# Side-chain swaps in a minibinder against avian CA074

The target was the CA074 protein from birds (Aves).

Target sequence: MEGSALLLQPGLAQRRLAAVLRAHPAPFMDVSAGRQRPALCAPAEAEAIRGHLAALLAHLGGAEATGPVSSSEVVPAGWNLCTVVGVLLGYPASYTFSMEEGAENCLALTPLRVFTVQASCPRIKDGLRVQIYSFSIPESLCTELREVLDAWCDELKEAFGAQSDFVDLCISSEVVSLPAVAL

Starting binder sequence: GHLLSPRNGFTAQGNDGNIEVDAFLPDADEYDSLQEIVEAFLEVFEDQFDVDLDDFDVTIDVDEDSGTADIELERKRDGKRLRISFNYLSLSS

Backbone model:
Amino acid sequence: MEGSALLLQPGLAQRRLAAVLRAHPAPFMDVSAGRQRPALCAPAEAEAIRGHLAALLAHLGGAEATGPVSSSEVVPAGWNLCTVVGVLLGYPASYTFSMEEGAENCLALTPLRVFTVQASCPRIKDGLRVQIYSFSIPESLCTELREVLDAWCDELKEAFGAQSDFVDLCISSEVVSLPAVAL
Amino acid sequence: GHLLSPRNGFTAQGNDGNIEVDAFLPDADEYDSLQEIVEAFLEVFEDQFDVDLDDFDVTIDVDEDSGTADIELERKRDGKRLRISFNYLSLSS
């Protein structure tokens, strides 16, 4: 076993990668430790990340693959795992940061808007809404990412309407500040 | 954005009587097999949905060679079924 694991639906992962590669602005949030404030990733760094995601998409779509995806070859050294995982889990925007400045970030005491998705699933638990997933966006970037967030919300509502296992969808958000944020 | 709570990422969606789940397990190298990874996932599932798996008849079918897992949960009190299936992707760095 080598490092982290992702349990995923490969077709969905491919769709998510393709969508992010088409997105404008690029939905990567630079939170490198040397920054005073989070910002959307600069074009050169965004293109590097797109190159990584395109290689991953090609790997997942390769017809030559005949078994499980190799663990040691999926995210080479030098790629930001936090960014890749955020895309694969379907977050509307993903954090990135400079690997040369260590694993630290500039998010301590920074206002973060935390989005929470809840729904009921009677097959799992009667009558109670549960959190399906949650993610955060620096509050200062929410205006710049408004169209990205709106598209994500519309896509989620459409997907929710196409199935009947989850009912009573609730999307909510609140702003928090934390003394430390681990990515 | 990253989740602010547990280290594990988790998302779920319905698919006509199945629950499709994507999960990120950051400390997967602590486990020796896909079977153990599936058992760790089920603890995340219990916590995420605040359920007790003892309320279900659980069937796990792991194919270590193909890296796939299929899980069926049959709720003891009413016989309703839930299926979870996924492909395992081990990440590094």
């Amino acid at each position: 076993m080598e490092g982290s694991a992702l349990l995923l639906q490969p077709g969905l992962a491919q769709r998510r990668l393709a969508a992010v590669l088409r997105a404008h602005p690029a939905p990567f949030m630079d939170v490198s430790a040397g920054r005073q404030r989070p910002a959307l990733c600069a074009p050169a760094e965004a293109e590097a990340i797109r190159g990584h995601l395109a290689a991953l998409l090609a790997h997942l779509g390769g017809a030559e693959a005949t078994g499980p995806v190799s663990s040691s070859e999926v995210v080479p050294a030098g790629w930001n795992l936090c960014t890749v995982v955020g895309v694969l889990l379907g977050y509307p925007a993903s954090y990135t940061f400079s690997m040369e400045e260590g694993a630290e970030n500039c998010l301590a005491l920074t206002p973060l808007r935390v989005f929470t998705v809840q729904a009921s699933c009677p097959r799992i638990k009667d009558g109670l809404r549960v959190q399906i997933y949650s993610f955060s966006i620096p509050e200062s970037l929410c205006t710049e990412l408004r169209e990205v967030l709106d598209a994500w919300c519309d896509e989620l509502k459409e997907a929710f309407g196409a199935q009947s296992d989850f009912v009573d969808l609730c999307i909510s958000s609140e702003v928090v500040s934390l003394p430390a944020v681990a990515l | 954005g990253h989740l602010l709570s547990p280290r594990n990422g988790f998302t779920a969606q319905g698919n006509d009587g199945n629950i499709e789940v994507d999960a990120f397990l950051p400390d997967a190298d602590e486990y020796d097999s896909l079977q153990e990874i599936v058992e760790a996932f089920l603890e995340v599932f219990e916590d995420q949905f605040d359920v007790d798996l003892d309320d279900f008849d659980v069937t796990i079918d792991v194919d270590e060679d193909s890296g796939t897992a299929d899980i069926e949960l049959e709720r003891k009190r009413d016989g309703k079924r839930l299926r979870i299936s996924f492909n395992y992707l081990s990440l590094s760095s």

All structures and binding outcomes here were predicted by computer rather than measured.

## Along the target's N-terminal strand

The first variant, F10K+A23M+D29V, changed three loop residues and ranked lower than the starting design, which remained the parent (the best design so far). Binder Met23 kept alanine's backbone hydrogen bond and packing with target Leu7. Position 10 still only grazed target Ile132 and Tyr133, while Val29 loosened the contact with target Gly3. No single swap could be blamed.

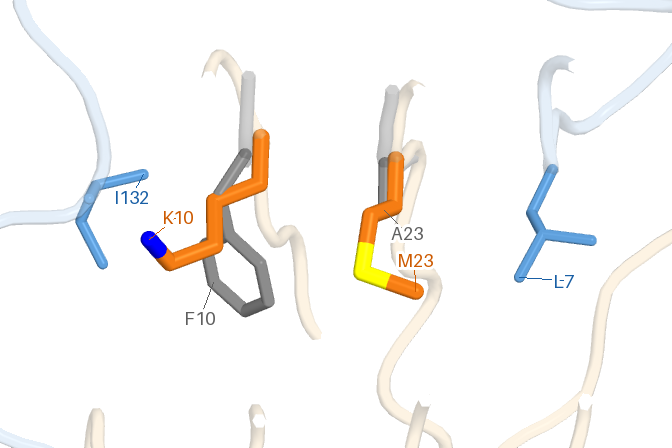
A23M and F10K near target Leu7 and Ile132, with old side chains in gray, new ones in orange and target residues in blue. The close-ups each come from a single predicted structure, whose polar contacts are dashed; only those that persist from model to model count as bonds in the text.

S90K, in the binder's fifth strand, was predicted to stabilize the complex and was carried forward. Serine had rested against target Ser71, whereas lysine lay against target Glu73 and formed a backbone hydrogen bond with Val74. No salt bridge appeared, so extended strand pairing seemed a likelier explanation than charge alone.

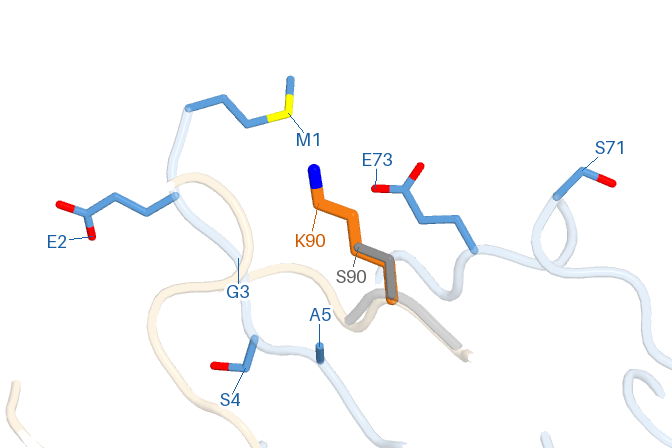
S90K with target Ser71, Glu73 and Met1 through Ala5.

The loop swap D22P ranked higher and joined the parent. Aspartate had made a salt bridge with target Arg16 and a hydrogen bond to the backbone of target Gln9. Proline instead nestled against target Leu12, Arg16 and Leu89. Nonpolar contact and a stiffer loop may have outweighed the lost polar bonds, which included binder Ala23's pairing with target Leu7.

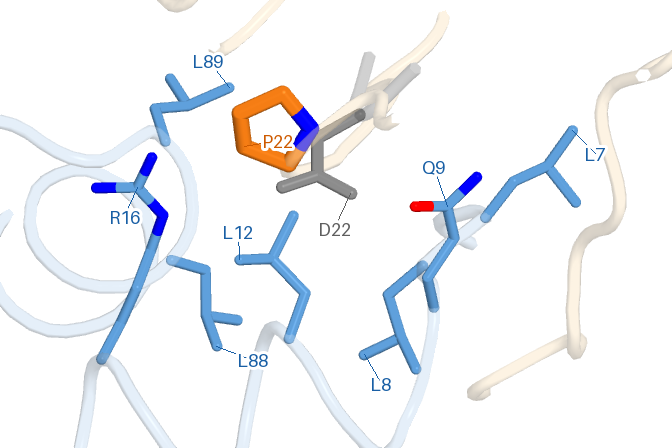
D22P among target Gln9, Leu12, Arg16 and Leu89.

## Around target Ile132 and Ser134

L4N+Q13F+T68E was computed to be favorable and became the parent. In the binder's opening loop, Leu4 had touched target Ser136; Asn4 hydrogen-bonded to target Ser134 and lay against Phe135. In the first strand, Gln13 had only skimmed the surface, but Phe13 settled among target Ile132, Leu156, Ala159, Phe160 and Gln163, a largely nonpolar patch suited to an aromatic ring. Binder position 68 had no lasting contact before or after, so the other two swaps were the likelier contributors.

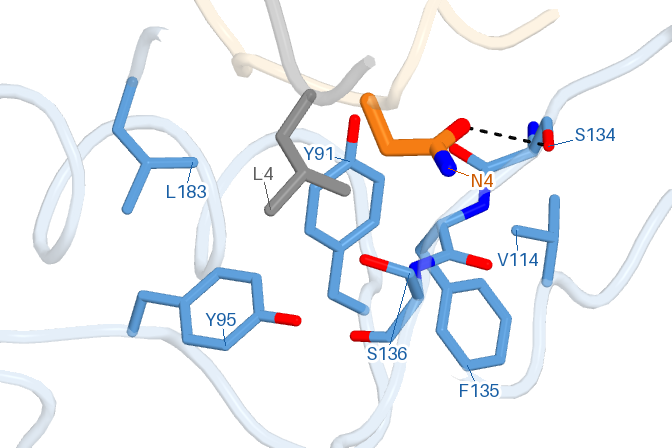
L4N near target Tyr91, Tyr95, Ser134, Phe135 and Ser136.

N4Q ranked worse and was dropped. Glutamine offered the same amide on a side chain one carbon longer, yet lost asparagine's contacts with target Ser134 and Phe135 and found no stable replacement. Neighboring binder Ser5 and Pro6 also lost packing. The site apparently needed the amide at asparagine's shorter reach.

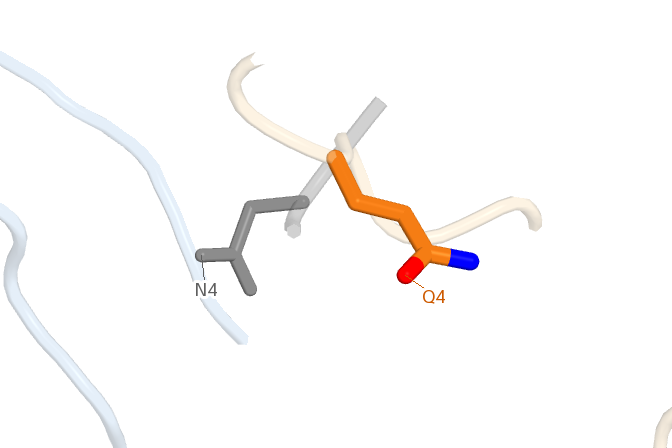
N4Q, with the old binder laid onto the new pose and no target residue close enough to draw.

## The paired strands and flanking loops

N87R left the ranking essentially unchanged and was not kept. In the binder's fifth strand, arginine preserved asparagine's backbone pairing with target Leu8 and its contact with Pro10. It added a hydrogen bond to the backbone of target Ser71, showing that an extra bond need not bring a net gain.

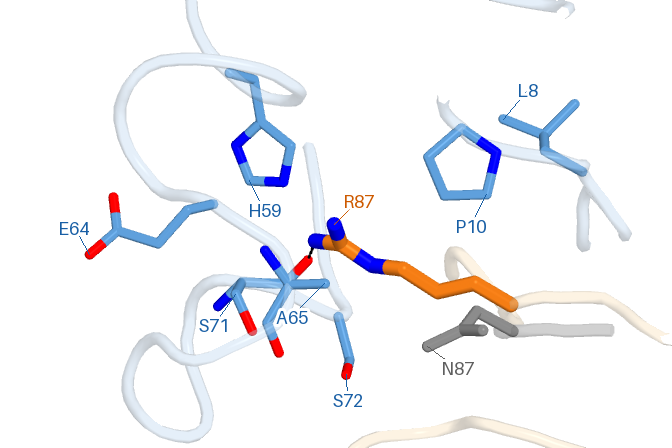
N87R near target Leu8, Pro10 and Ser71.

F24Y was predicted to destabilize the complex, so phenylalanine stayed. This binder loop residue had lain against target Leu7 and paired with its backbone, whereas tyrosine contacted target Ser4 and Val85. Binder Ala23 took over the backbone bond, suggesting that the added hydroxyl pushed the loop into a less suitable arrangement.

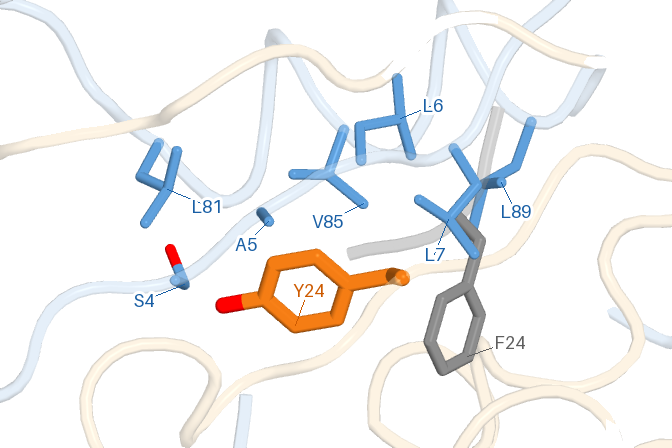
F24Y with target Ser4, Leu7 and Val85.

E30D+Y88F+K90L ranked lower and was set aside. Binder loop position 30 had no lasting contact in either form. In the fifth strand, Phe88 lost tyrosine's packing against target Ala5, while Leu90 kept the backbone bonds to target Ser72 and Val74 and added contact with Met1. Binder Ile19, Val21 and Ser85 all lost backbone hydrogen bonds to target Gln9, a plausible cost that could not be traced to one swap.

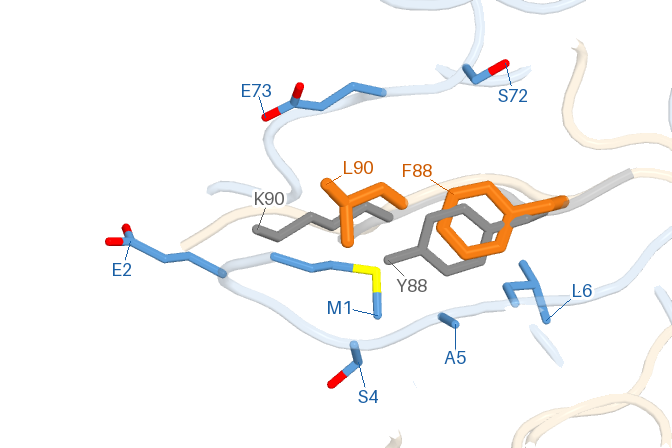
K90L and Y88F near target Met1, Ala5, Ser72 and Glu73.

The loop swaps L3V+T11Q+D16Y were computed to be strongly unfavorable and were discarded. Binder Val3 made only glancing contacts where leucine had leaned on target Leu178. Gln11 traded threonine's hydrogen bond to the backbone of target Leu89 for one to target Arg16, and the uncharged Tyr16 gave up aspartate's salt bridge with target Arg123. Binder Gly17, Val21 and Pro22 also lost backbone bonds, so the damage may have been cumulative.

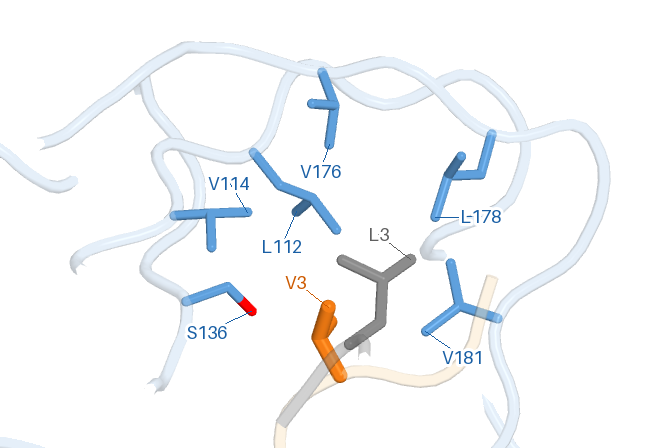
L3V among target Val114, Ser136 and Leu178.

With Y88L alone, the design ranked about level with the parent, which was retained. Leucine gave up tyrosine's packing against target Ala5 and merely brushed the nearby strand. An aromatic ring at this fifth-strand position therefore seemed dispensable.

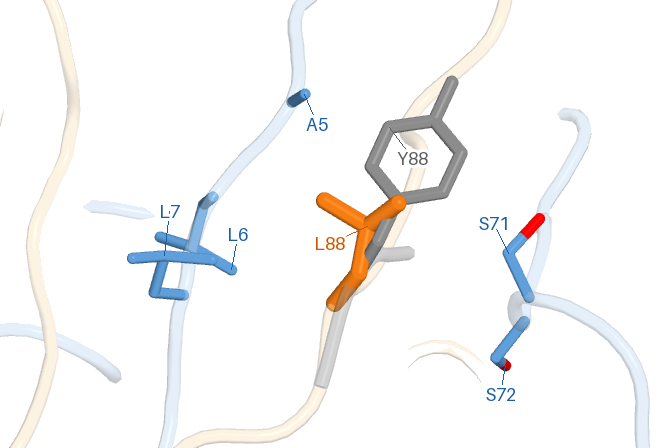
Y88L beside target Ala5, Leu6, Leu7, Ser71 and Ser72.

## Around target Ile124, Asp165 and Gln9

F49Y, in the binder's first helix, ranked worse and was not adopted. Phenylalanine had sat against target Ile124, Val130 and Gln131, and tyrosine kept only the first two. A hydroxyl may have been costly beside these nonpolar side chains, since it can lose contact with water without gaining a bonding partner.

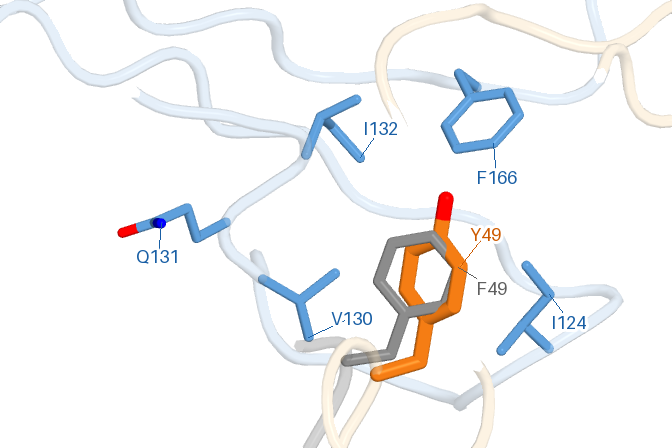
F49Y with target Ile124, Val130, Gln131 and Phe166.

G17Q+E30F+F41I ranked far lower, leaving the parent in place. In the parent, loop residue Gly17 had bonded through its backbone to target Asp165, Glu30 had no lasting contact, and helix residue Phe41 had grazed target Leu7. The variant could not be placed reliably on the target, so no new contacts were available to explain the drop.

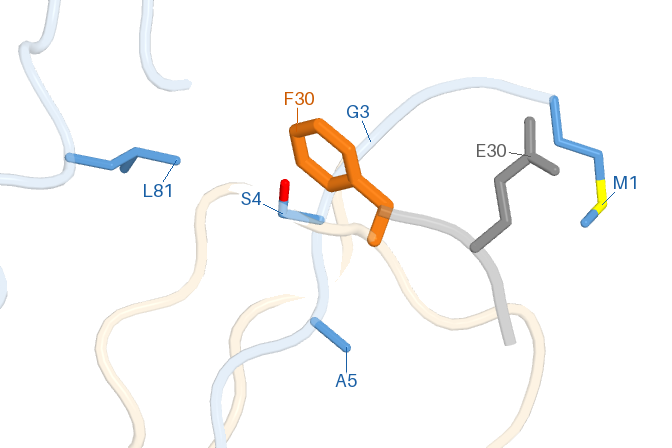
E30F near target Met1, Gly3, Ser4, Ala5 and Leu81, with the variant laid onto the parent's pose.

S85N made no appreciable difference to the ranking, and serine stayed. Both residues hydrogen-bonded to target Gln9 through the backbone of the binder's fifth strand, which probably explained the tolerance for either small polar side chain.

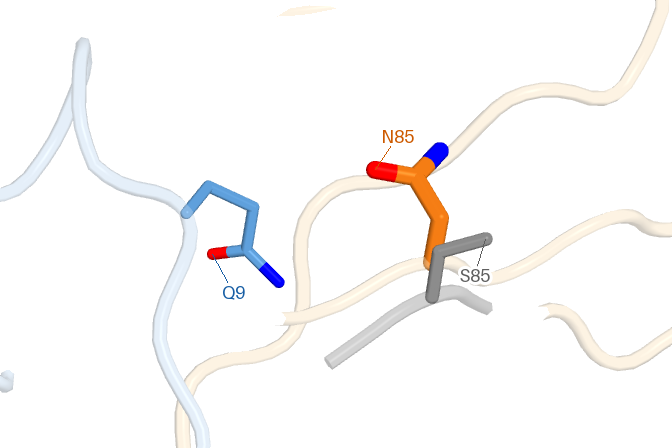
S85N beside target Gln9.

F13Y+G17W was predicted to destabilize the complex greatly and was rejected. Binder Tyr13 left the nonpolar patch that phenylalanine had occupied and only skimmed target Gln163 and Asp165. Trp17 replaced glycine's backbone bond with packing against target Cys121, Arg123, Ile124 and Asp165, and the binder shifted its pose. The hydroxyl, the bulk added to the loop, or both could have been responsible.

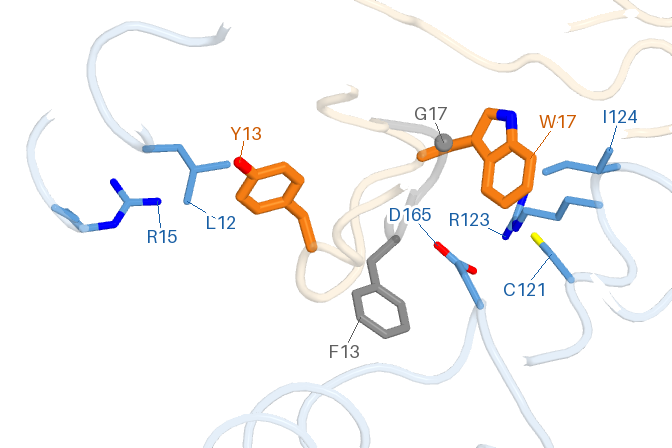
F13Y and G17W with target Cys121, Arg123, Ile124 and Asp165, the old binder laid onto the new pose.

G9Q+I19L ranked better and became the parent. In the binder's opening loop, Gly9 had scarcely reached target Leu89, whereas glutamine hydrogen-bonded to target Tyr91. In the second strand, Leu19 kept isoleucine's backbone bond to target Gln9 and added packing against target Phe166, perhaps because its different branching fitted the ring. Either swap could have supplied the gain.

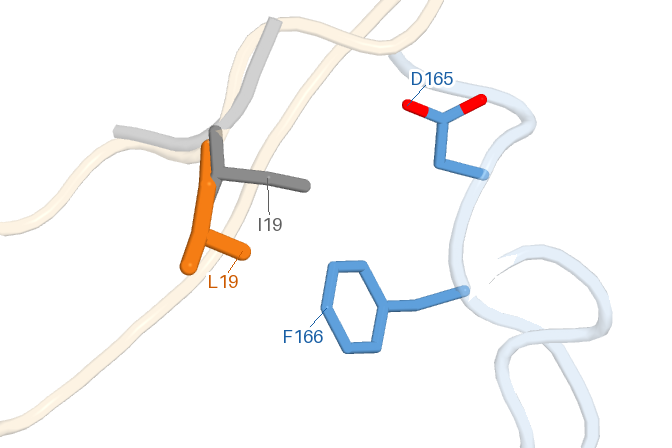
I19L beside target Asp165 and Phe166.

The loop swap V21T was computed to be unfavorable, so valine was retained. Although similar in shape, threonine lost the backbone hydrogen bond to target Gln9 and touched that residue and Leu7 only lightly. Binder Leu19 lost its bond to target Gln9 too, suggesting that the polar side chain disturbed the local backbone.

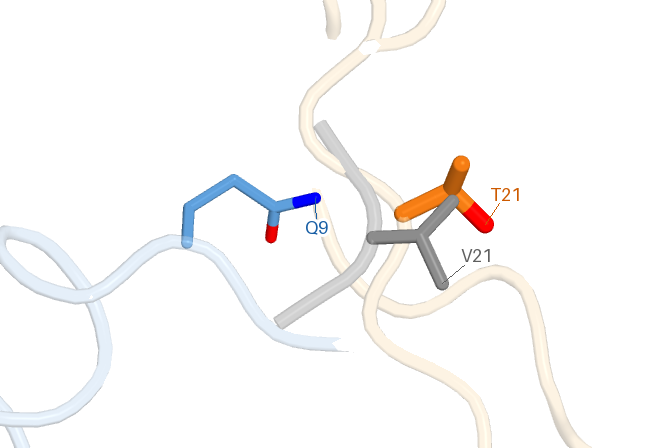
V21T next to target Gln9.

L19K ranked far worse and was not carried forward. Lysine formed a salt bridge with target Asp165 but surrendered leucine's contacts with target Phe166 and Gln9. Binder Ala12 and Asp16 also lost backbone bonds to target Ile132 and Asp165, respectively. The new charge pair apparently could not replace a nonpolar residue that helped seat this stretch.

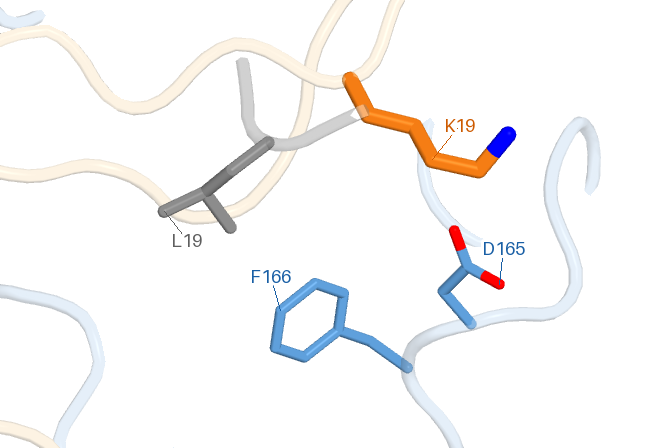
L19K beside target Asp165 and Phe166.

## The interface as a whole

The best design carried L4N+G9Q+Q13F+I19L+D22P+T68E+S90K. It ranked far higher than the starting binder, and its interface was predicted with confidence.

Final sequence: GHLNSPRNQFTAFGNDGNLEVPAFLPDADEYDSLQEIVEAFLEVFEDQFDVDLDDFDVTIDVDEDSGEADIELERKRDGKRLRISFNYLKLSS

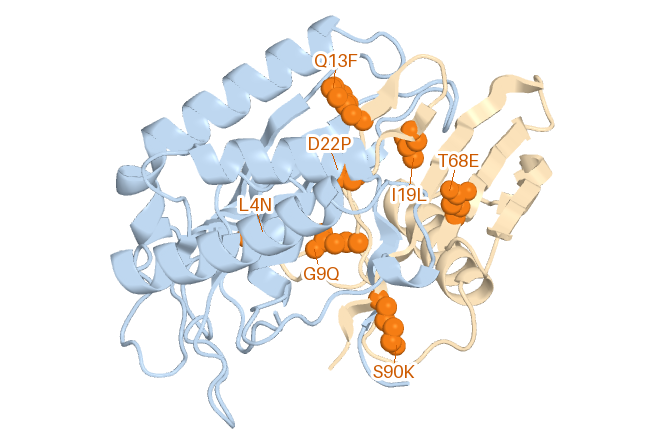
The whole final complex, with the target in pale blue, the binder in pale orange and side chains that differ from the start as orange spheres.

The predictions favored a binder that paired its backbone with the target's N-terminal segment, from Ser4 to Gln9, through binder Pro22, Phe24, Asn87, Leu89 and Leu91. Binder Lys90 extended the pairing to target Ser72 and Val74, while positions 85, 87 and 88 tolerated the single swaps tried.

Among binder side chains, the predictions favored proline at 22 against target Leu12, valine at 21, and phenylalanine at 24 and 49 against target Leu7 and Ile124, respectively. They also favored an aliphatic residue at 19 near target Phe166 and the short amide of asparagine at 4. Binder Phe13 on the nonpolar patch and binder Gln9 beside target Tyr91 looked useful, though neither was tested alone. Binder Asp50, Arg75 and Arg77 supplied salt bridges to target Lys125 and Asp126 but were never varied.

The predictions disfavored added hydroxyls at binder positions 21, 24 and 49, a longer amide at 4, and especially lysine at 19. Replacing binder Asp16 or Gly17 also looked risky, although that evidence came only from combined swaps.